The target was a DUF1508 domain-containing protein from Actinomycetota. Its binding site spanned several strands and their adjoining loops, mixing exposed aromatic side chains with glycines and charged residues.

Target sequence: MRFEIKADKGGNYSWWLISSNGQTVAWAGESFASKSNAKRAASSFKAGASAAAFEVYEDKGGHYRWRARRGGNTVAVGGEAFASKSNAQRAADNVQGKAGDADLGE

The binder was a nanobody, numbered here sequentially along its chain, with the starting sequence: QVQLQESGGGLVQAGGSLRLSCAASGTTFTLIRMGWYRQAPGKEREFVATIFETGATLYADSVKGRFTISRDNAKNTVYLQMNSLKPEDTAVYYCAVSESPFDDDDYWGQGTQVTVSS

Predicted starting complex, target first:
């Protein structure tokens, strides 16, 4: 897994967590006004992922998603929606277990 | 296919207020991102404000403290409350939404004109 810090079309930044096969497995769930703010958020999630509260929830369309919460804030969101709760939970568990070892370049 | 209907534009005197609305239809998916952009004549389109499904908001520096973005998930509608309007806020305002965390999947409205007279 690796973090990518990229600009959006509005000139704001976010982070994405990319698996070795190129799939987006997580992202910040928001954008930030600067590249350094997005990188700081990615670094904080990387450092705190094992201790964060990962939650699976059902969205309005009946799909399952996950989010990671820390200190009352959402700090990461799953990269896709799932048809089953168990698949969303397995995806969340995988990110929680691997995010701390993901490459965050300088 | 997501379809967007913008409303609330018009002519207002400087110092006045307007509230823009954008209703989204044609989807059962959660809208990950809902926001506003604007384009003045002869200028590039610029970012105004975005609200995310997480509840997080982001504003352009030029509108902070004057504009407020909000969303009503039951109606799939995003709002932009514009207070203390200035002539430089004059532009066509566009609603943009996405079902995806990726920037390249946005759906765009037709735009609504906001004109602020001095």
């Amino acid at each position: 897994m690796r973090f990518e810090i990229k600009a959006d079309k509005g000139g704001n930044y976010s982070w994405w967590l990319i698996s070795s096969n190129g799939q987006t497995v997580a992202w910040a769930g928001e954008s930030f006004a600067s590249k350094s703010n997005a990188k700081r958020a990615a670094s904080s999630f990387k450092a705190g992922a094992s201790a964060a509260a990962f939650e699976v929830y059902e969205d309005k369309g009946g799909h399952y998603r996950w989010r990671a919460r820390r200190g009352g804030n959402t700090v990461a969101v799953g990269g896709e929606a799932f048809a089953s709760k168990s698949n969303a939970q397995r995806a969340a568990d995988n990110v929680q277990g691997k995010a701390g070892d993901a490459d965050l370049g300088e | 296919q997501v379809q967007l209907q913008e409303s609330g534009g018009g002519l207002v005197q400087a110092g006045g207020s307007l509230r823009l609305s954008c209703a989204a239809s044609g989807t059962t998916f959660t809208l990950i991102r809902m926001g506003w952009y604007r384009q003045a004549p002869g200028k590039e389109r610029e970012f105004v404000a975005t609200i995310f499904e997480t509840g997080a908001t982001l504003y352009a520096d030029s509108v902070k403290g004057r504009f407020t973005i909000s969303r009503d998930n039951a109606k799939n509608t995003v709002y932009l409350q514009m207070n203390s309007l200035k002539p430089e806020d004059t532009a066509v305002y566009y609603c943009a939404v996405s079902e995806s965390p990726f920037d390249d999947d946005d759906y765009w409205g037709q735009g609504t004109q906001v004109t602020v007279s001095s």

All structures and outcomes were computed rather than measured, with effects on binding inferred from models of the complex. Each step edited the baseline, the best design up to that point, and edits were carried forward only if they improved on it.

## Step 1: L58Y and P101F

With L58Y in CDR2 and P101F in CDR3, the design ranked far worse. Leu58 had rested against the target's Asn12, Ser31 and Phe32, and Pro101 against its Trp27. The variant could not be placed reliably, and either aromatic ring may have crowded the interface.

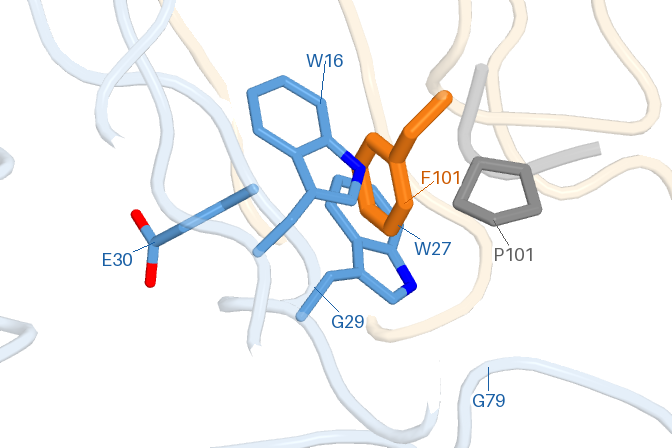
P101F overlaid on the baseline pose near Trp16 and Trp27, with the old side chain gray, the new one orange and target residues blue. Only one of the repeated predictions is pictured each time, with dashes for its possible hydrogen bonds; the discussion ignores those that don't recur across predictions.

## Step 2: F29S and P101L

Pairing F29S in CDR1 with P101L ranked worse and left the binding mode uncertain. Phe29 had lain against the target's His63. Serine removed that ring while leucine released proline's backbone constraint, and the two effects could not be separated.

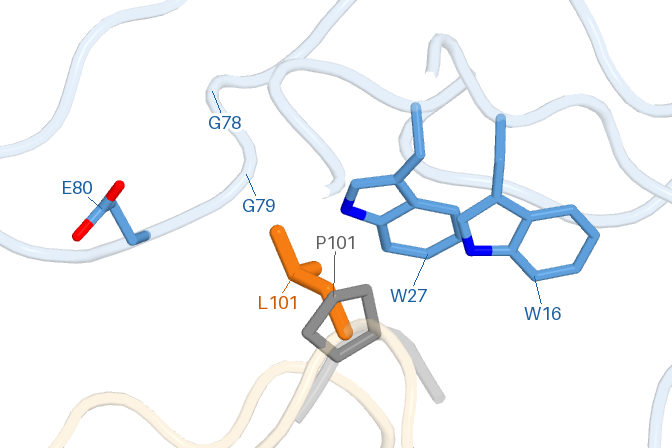
P101L beside the target's Trp16, Trp27 and Gly79.

## Step 3: F29S and F102R

F29S combined with F102R in CDR3 ranked far worse. Phe29 and Phe102 had contacted the target's His63 and Thr24, respectively. With both rings replaced by polar side chains, no dependable complex emerged, and neither edit could be singled out.

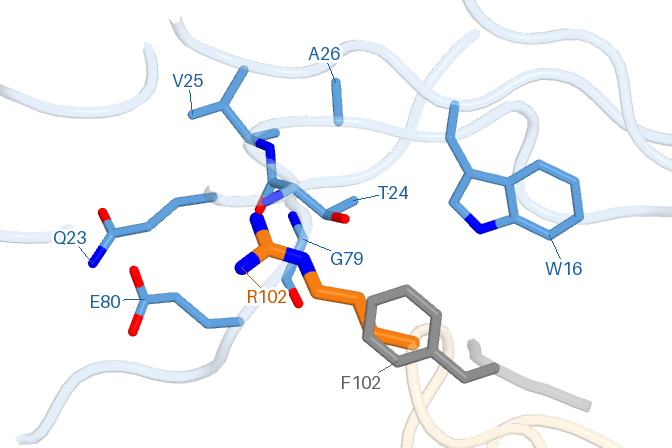
F102R superimposed on the baseline pose, near the target's Trp16 and Thr24.

## Step 4: F52K

The CDR2 edit F52K ranked far worse. Phe52 had covered the target's Trp27, Gly29, Glu30 and Ser31, whereas the lysine variant had no convincing placement. A flat ring probably suited the backbone exposed at glycine better than a flexible, charged chain, even with glutamate nearby.

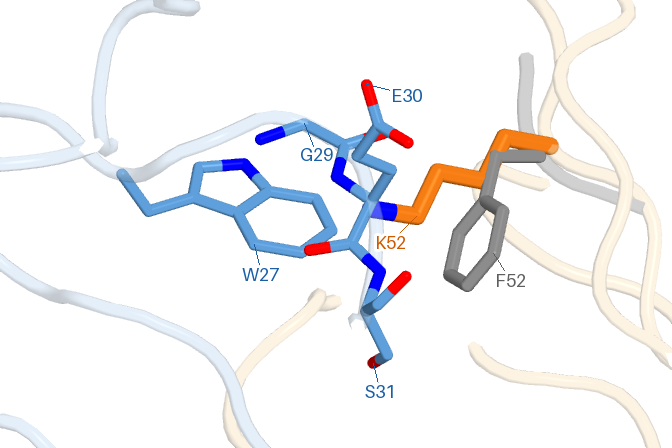
F52K overlaid on the baseline pose at the target's Trp27, Gly29, Glu30 and Ser31.

## Step 5: F52N

F52N ranked worse, again without a trustworthy model. Since a neutral amide also failed to replace Phe52 on the patch around the target's Trp27, the common cause was probably the loss of a broad hydrophobic surface.

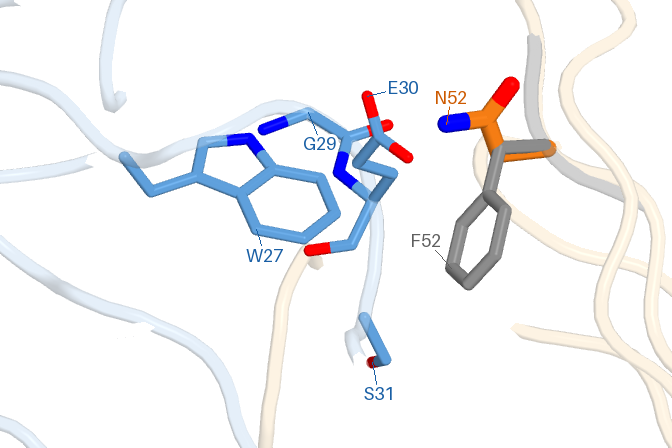
F52N superimposed on the baseline pose, beside the target's Trp27 and Gly29 to Ser31.

## Step 6: T30D and E99T

T30D in CDR1 and E99T in CDR3 together ranked better and entered the baseline. Like threonine, Asp30 lay against the target's Asp59, and despite their shared charge it added packing and a backbone hydrogen bond at the neighboring Lys60. Thr99 lost glutamate's faint contact with the target's Arg65, which now formed a salt bridge with the binder's Glu53.

The binder also gained contacts from Asn76 to Lys60 and from Phe29 to Ala81, while losing hydrogen bonds from Glu53 to Tyr57 and from Thr54 to Gly29. Neither edit could be credited alone.

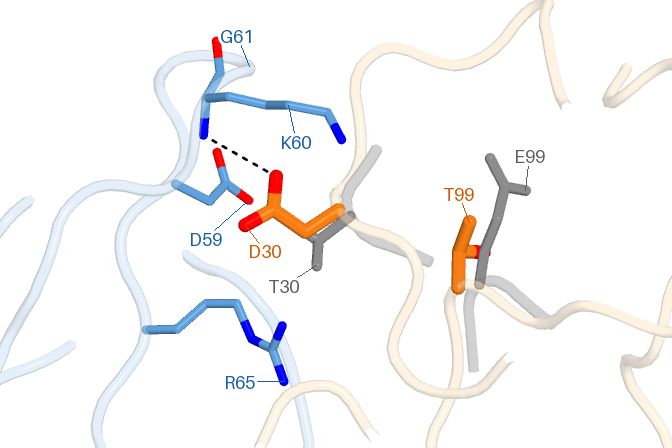
T30D and E99T with the target's Asp59, Lys60, Gly61 and Arg65.

## Step 7: E53R

Reversing a CDR2 charge with E53R ranked worse. Arg53 hydrogen-bonded to the target's Tyr57 but gave up the salt bridge to Arg65, and the binder's Phe29 lost contact with Ala81. An acid appeared to suit this basic neighborhood better.

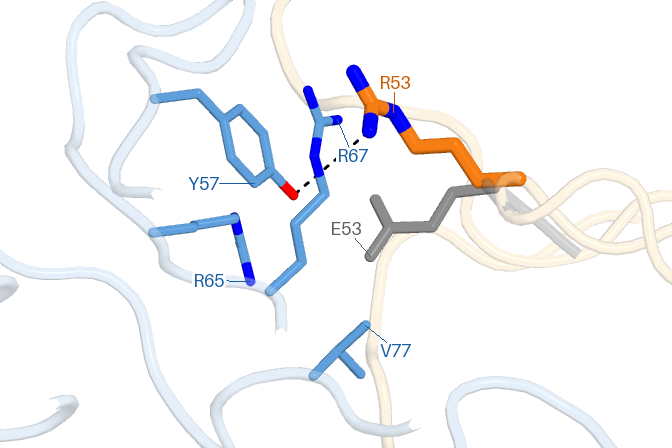
E53R among the target's Tyr57, Arg65, Arg67 and Val77.

## Step 8: I32V

I32V in CDR1 ranked far worse. Ile32 had nestled against the target's Trp27 and Arg65, and the valine variant could not be positioned with confidence. Losing a single methylene may have left the side chain too short to fill this space.

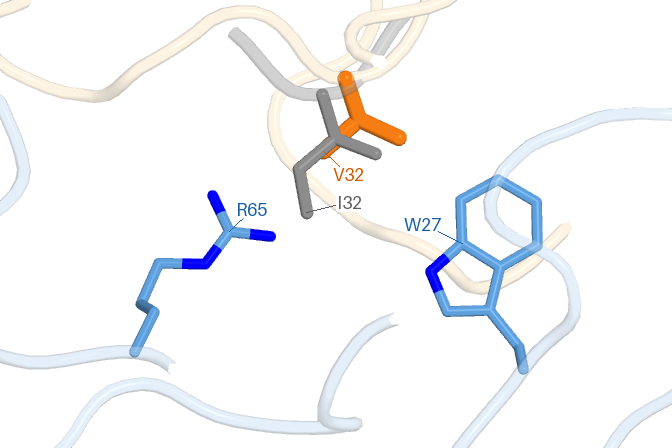
I32V next to the target's Trp27 and Arg65.

## Step 9: F102R

On its own, F102R ranked far worse. The ring that had rested on the target's Thr24 was gone, and no reliable complex formed in the prediction. Arginine's length or positive charge seemed poorly tolerated, which could also have accounted for step 3.

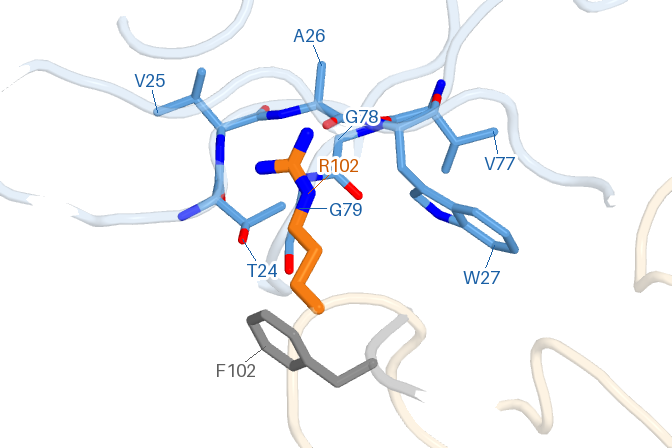
F102R overlaid on the baseline pose near the target's Thr24, Trp27 and Val77.

## Step 10: F29G

F29G ranked better and was kept. Phe29 had leaned on the target's His63 and Ala81, whereas glycine only grazed Asp59, Lys60 and Gly61. These contacts did not explain the gain, although a more flexible backbone may have helped CDR1 settle.

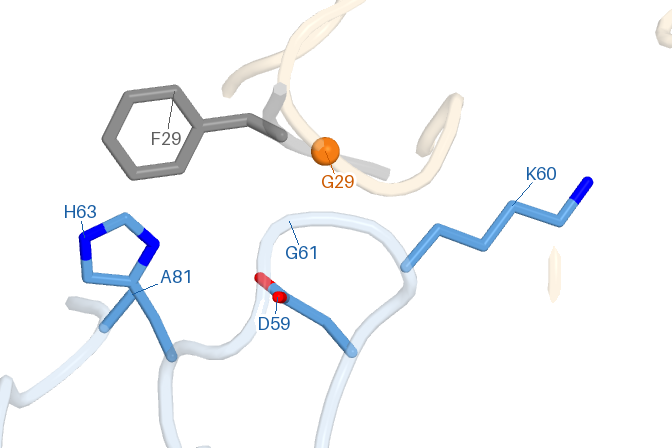
F29G with the target's Asp59 to Gly61, His63 and Ala81.

## Step 11: R33L and P101L

The design carrying R33L in CDR1 and P101L ranked far worse, and its placement was uncertain. Arg33 had brushed the target's Asp8, Trp27 and Ser31, while Pro101 had sat against Trp27 and Gly79. Losing either the charge or the rigid ring could have been responsible.

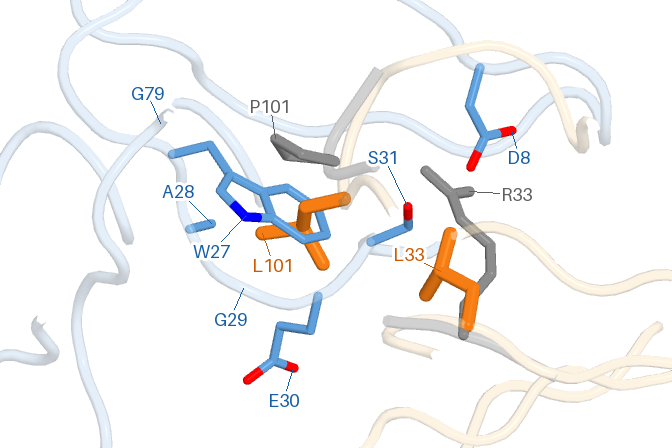
R33L and P101L superimposed on the baseline pose, near the target's Asp8, Trp27 and Gly79.

## Step 12: S100T

S100T in CDR3 left the ranking about the same and was not kept. Neither serine nor threonine touched the target consistently, so the extra methyl group probably had little to act on.

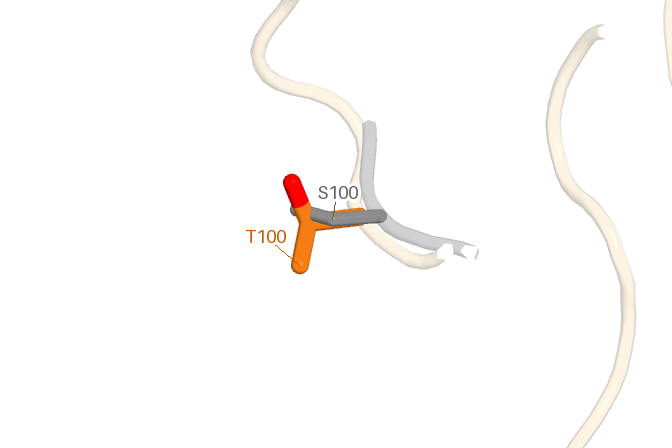
S100T, with no target residue close enough to be drawn.

## Step 13: L58I, T99E and D104E

Together, L58I, T99E and D104E ranked better, and all were retained. Ile58 kept leucine's contacts with the target's Asn12, Phe32 and Ala33, but not Ser31. In CDR3, the restored Glu99 made no lasting contact, and Glu104, like aspartate, only skimmed the target's Lys9. The binder's Thr54 regained its hydrogen bond to the Gly29 backbone, while its Tyr37 lost contact with Gly10. A subtle reseating was plausible, but could not be traced to one edit.

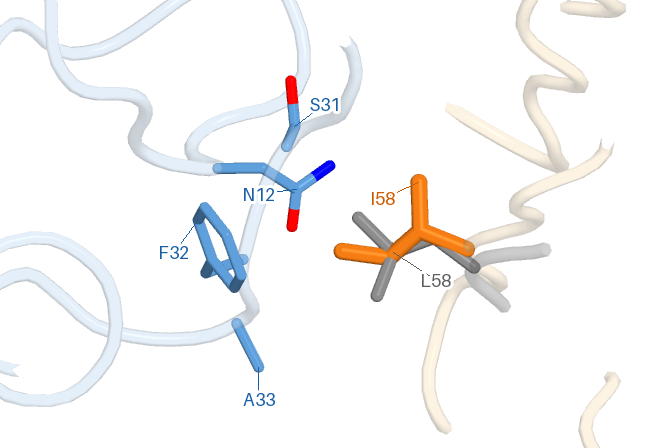
L58I against the target's Asn12, Ser31, Phe32 and Ala33.

## Step 14: D30T and F102V

D30T with F102V ranked far worse. Thr30 lacked aspartate's hydrogen bond to the target's Lys60 backbone, and Val102 scarcely reached Trp16 and Thr24, where phenylalanine had packed. The binder shifted, losing its Glu53 salt bridge to Arg65 and hydrogen bonds from Asn76 to Lys60 and from Asp103 to Lys9. Weakening two loops at once may have loosened the whole interface.

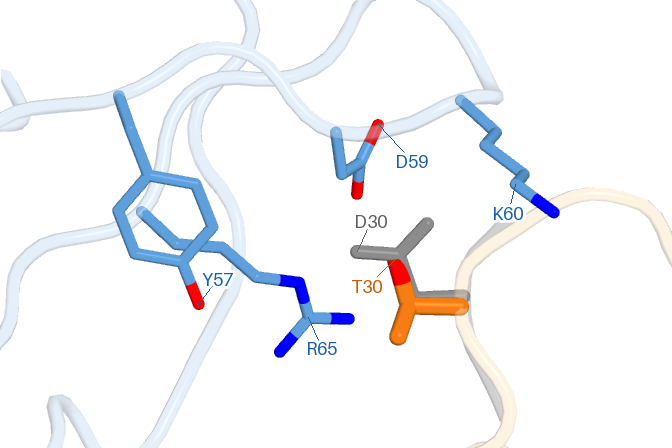
D30T near the target's Tyr57, Asp59, Lys60 and Arg65.

## Step 15: D103G

The CDR3 edit D103G ranked far worse. Asp103 had packed against the target's Asp8 and Lys9 and hydrogen-bonded to Lys9 through both side chain and backbone. Glycine kept only the backbone bond, and the binder's Arg33 lost a salt bridge to Asp8. Aspartate's contacts apparently outweighed any repulsion from Asp8.

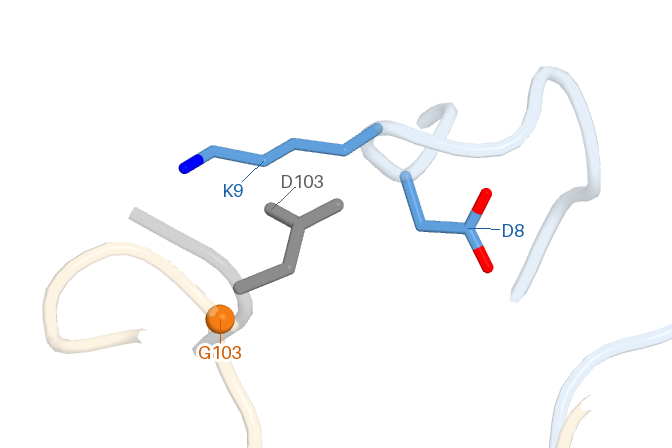
D103G beside the target's Asp8 and Lys9.

## Step 16: D106Y

D106Y in CDR3 ranked better and joined the baseline. Asp106 had formed a salt bridge with the target's Lys9, whereas tyrosine made no persistent contact. The salt bridge was evidently dispensable, but the contacts gave no reason for the improvement.

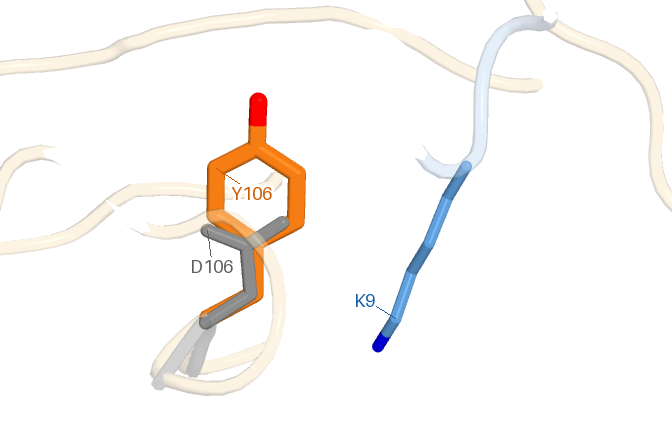
D106Y near the target's Lys9.

## Step 17: R33K, I58N and S100T

Combining R33K, I58N and S100T ranked far worse, with no credible placement. Arg33 had paired with the target's Asp8, and Ile58 had packed on Asn12, Phe32 and Ala33. Because S100T had been neutral earlier, the likelier causes were the loss of arginine's guanidinium group or of isoleucine's hydrophobic surface.

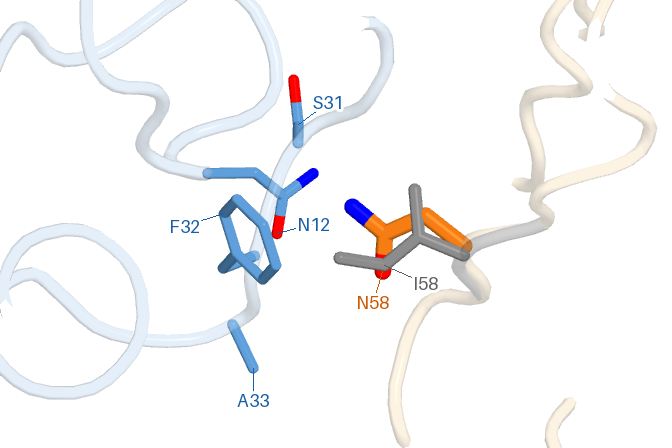
I58N overlaid on the baseline pose at the target's Asn12, Ser31, Phe32 and Ala33.

## Step 18: D30E and R33T

D30E and R33T in CDR1 ranked far worse, leaving the complex unresolved. A longer acid may have disturbed Asp30's hydrogen bond to the target's Lys60 backbone, and threonine could not reproduce Arg33's salt bridge to Asp8. Either could have mattered.

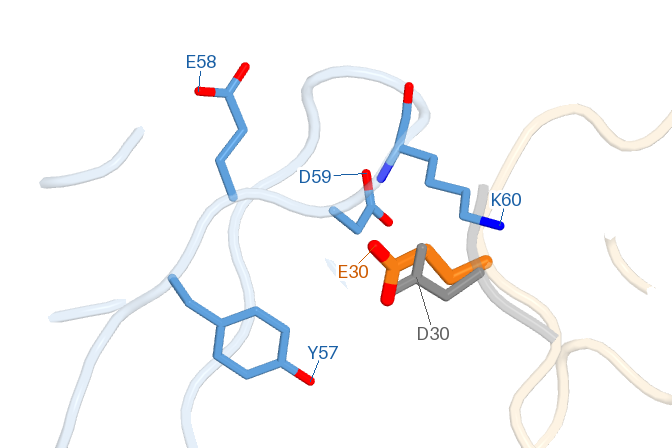
D30E superimposed on the baseline pose, near the target's Asp59 and Lys60.

## Step 19: T28R and F102D

T28R in CDR1 with F102D ranked better, and both were kept. Arg28, like threonine, made only glancing contact with the target's Gly61 and His63. Asp102 traded phenylalanine's packing on Trp16 and Thr24 for a hydrogen bond to Thr24, which a short carboxylate may have been better suited to make than arginine or valine.

The binder's Arg33 left Asp8 to pack on Trp27, and its Tyr37 gained packing and a backbone hydrogen bond at Gly10. Its Ile58 lost contact with Ala33, and its Asp30 no longer sat so close to the charge of Asp59. The benefit could not be divided between the edits.

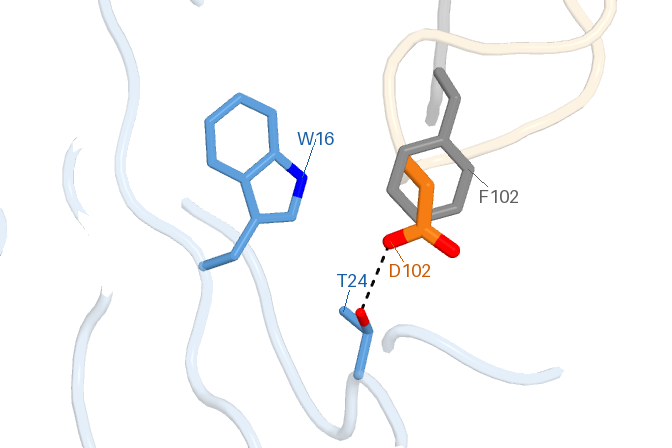
F102D beside the target's Trp16 and Thr24.

## What the predictions favored

The design from step 19 was the best overall, ranking far better than the start with a confidently predicted interface. It carried T28R, F29G, T30D, L58I, F102D, D104E and D106Y.

Final sequence: QVQLQESGGGLVQAGGSLRLSCAASGTRGDLIRMGWYRQAPGKEREFVATIFETGATIYADSVKGRFTISRDNAKNTVYLQMNSLKPEDTAVYYCAVSESPDDEDYYWGQGTQVTVSS

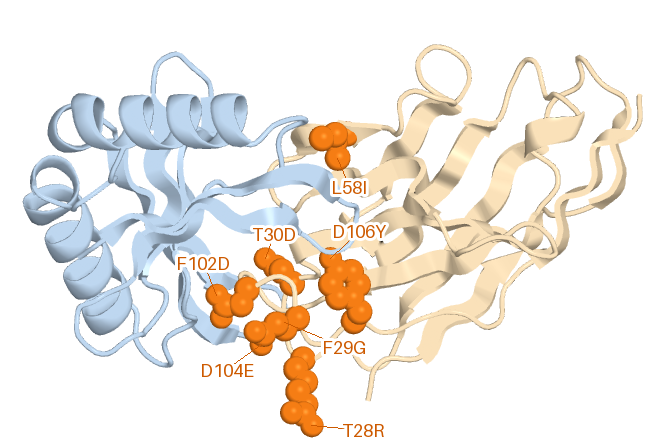
The final complex, with the target pale blue, the binder pale orange and side chains differing from the start as orange spheres.

The predictions favored close packing around the target's Trp27, supplied by the binder's Ile32, Arg33, Phe52 and Pro101. Single edits supported an aromatic ring at 52 and the full length of isoleucine at 32. Every variant replacing Arg33 or Pro101 ranked worse, though always alongside other edits, and the same caveat applied to the preference for an aliphatic residue at 58.

Around this core, the models favored acids with specific partners on the target: Glu53 with Arg65, Asp103 with the Lys9 backbone and, less certainly, Asp30 with the Lys60 backbone and Asp102 with Thr24. The binder's framework residues Tyr37, Phe47 and Trp108, joined in the final model by Tyr106 of CDR3, covered the target's Lys9 and Gly10. Glycine was preferred to phenylalanine at binder position 29, and tyrosine to aspartate at 106. The clearest changes to avoid were polar replacements of Phe52, shortening Ile32, removing the Asp103 side chain and placing arginine at 53 or 102.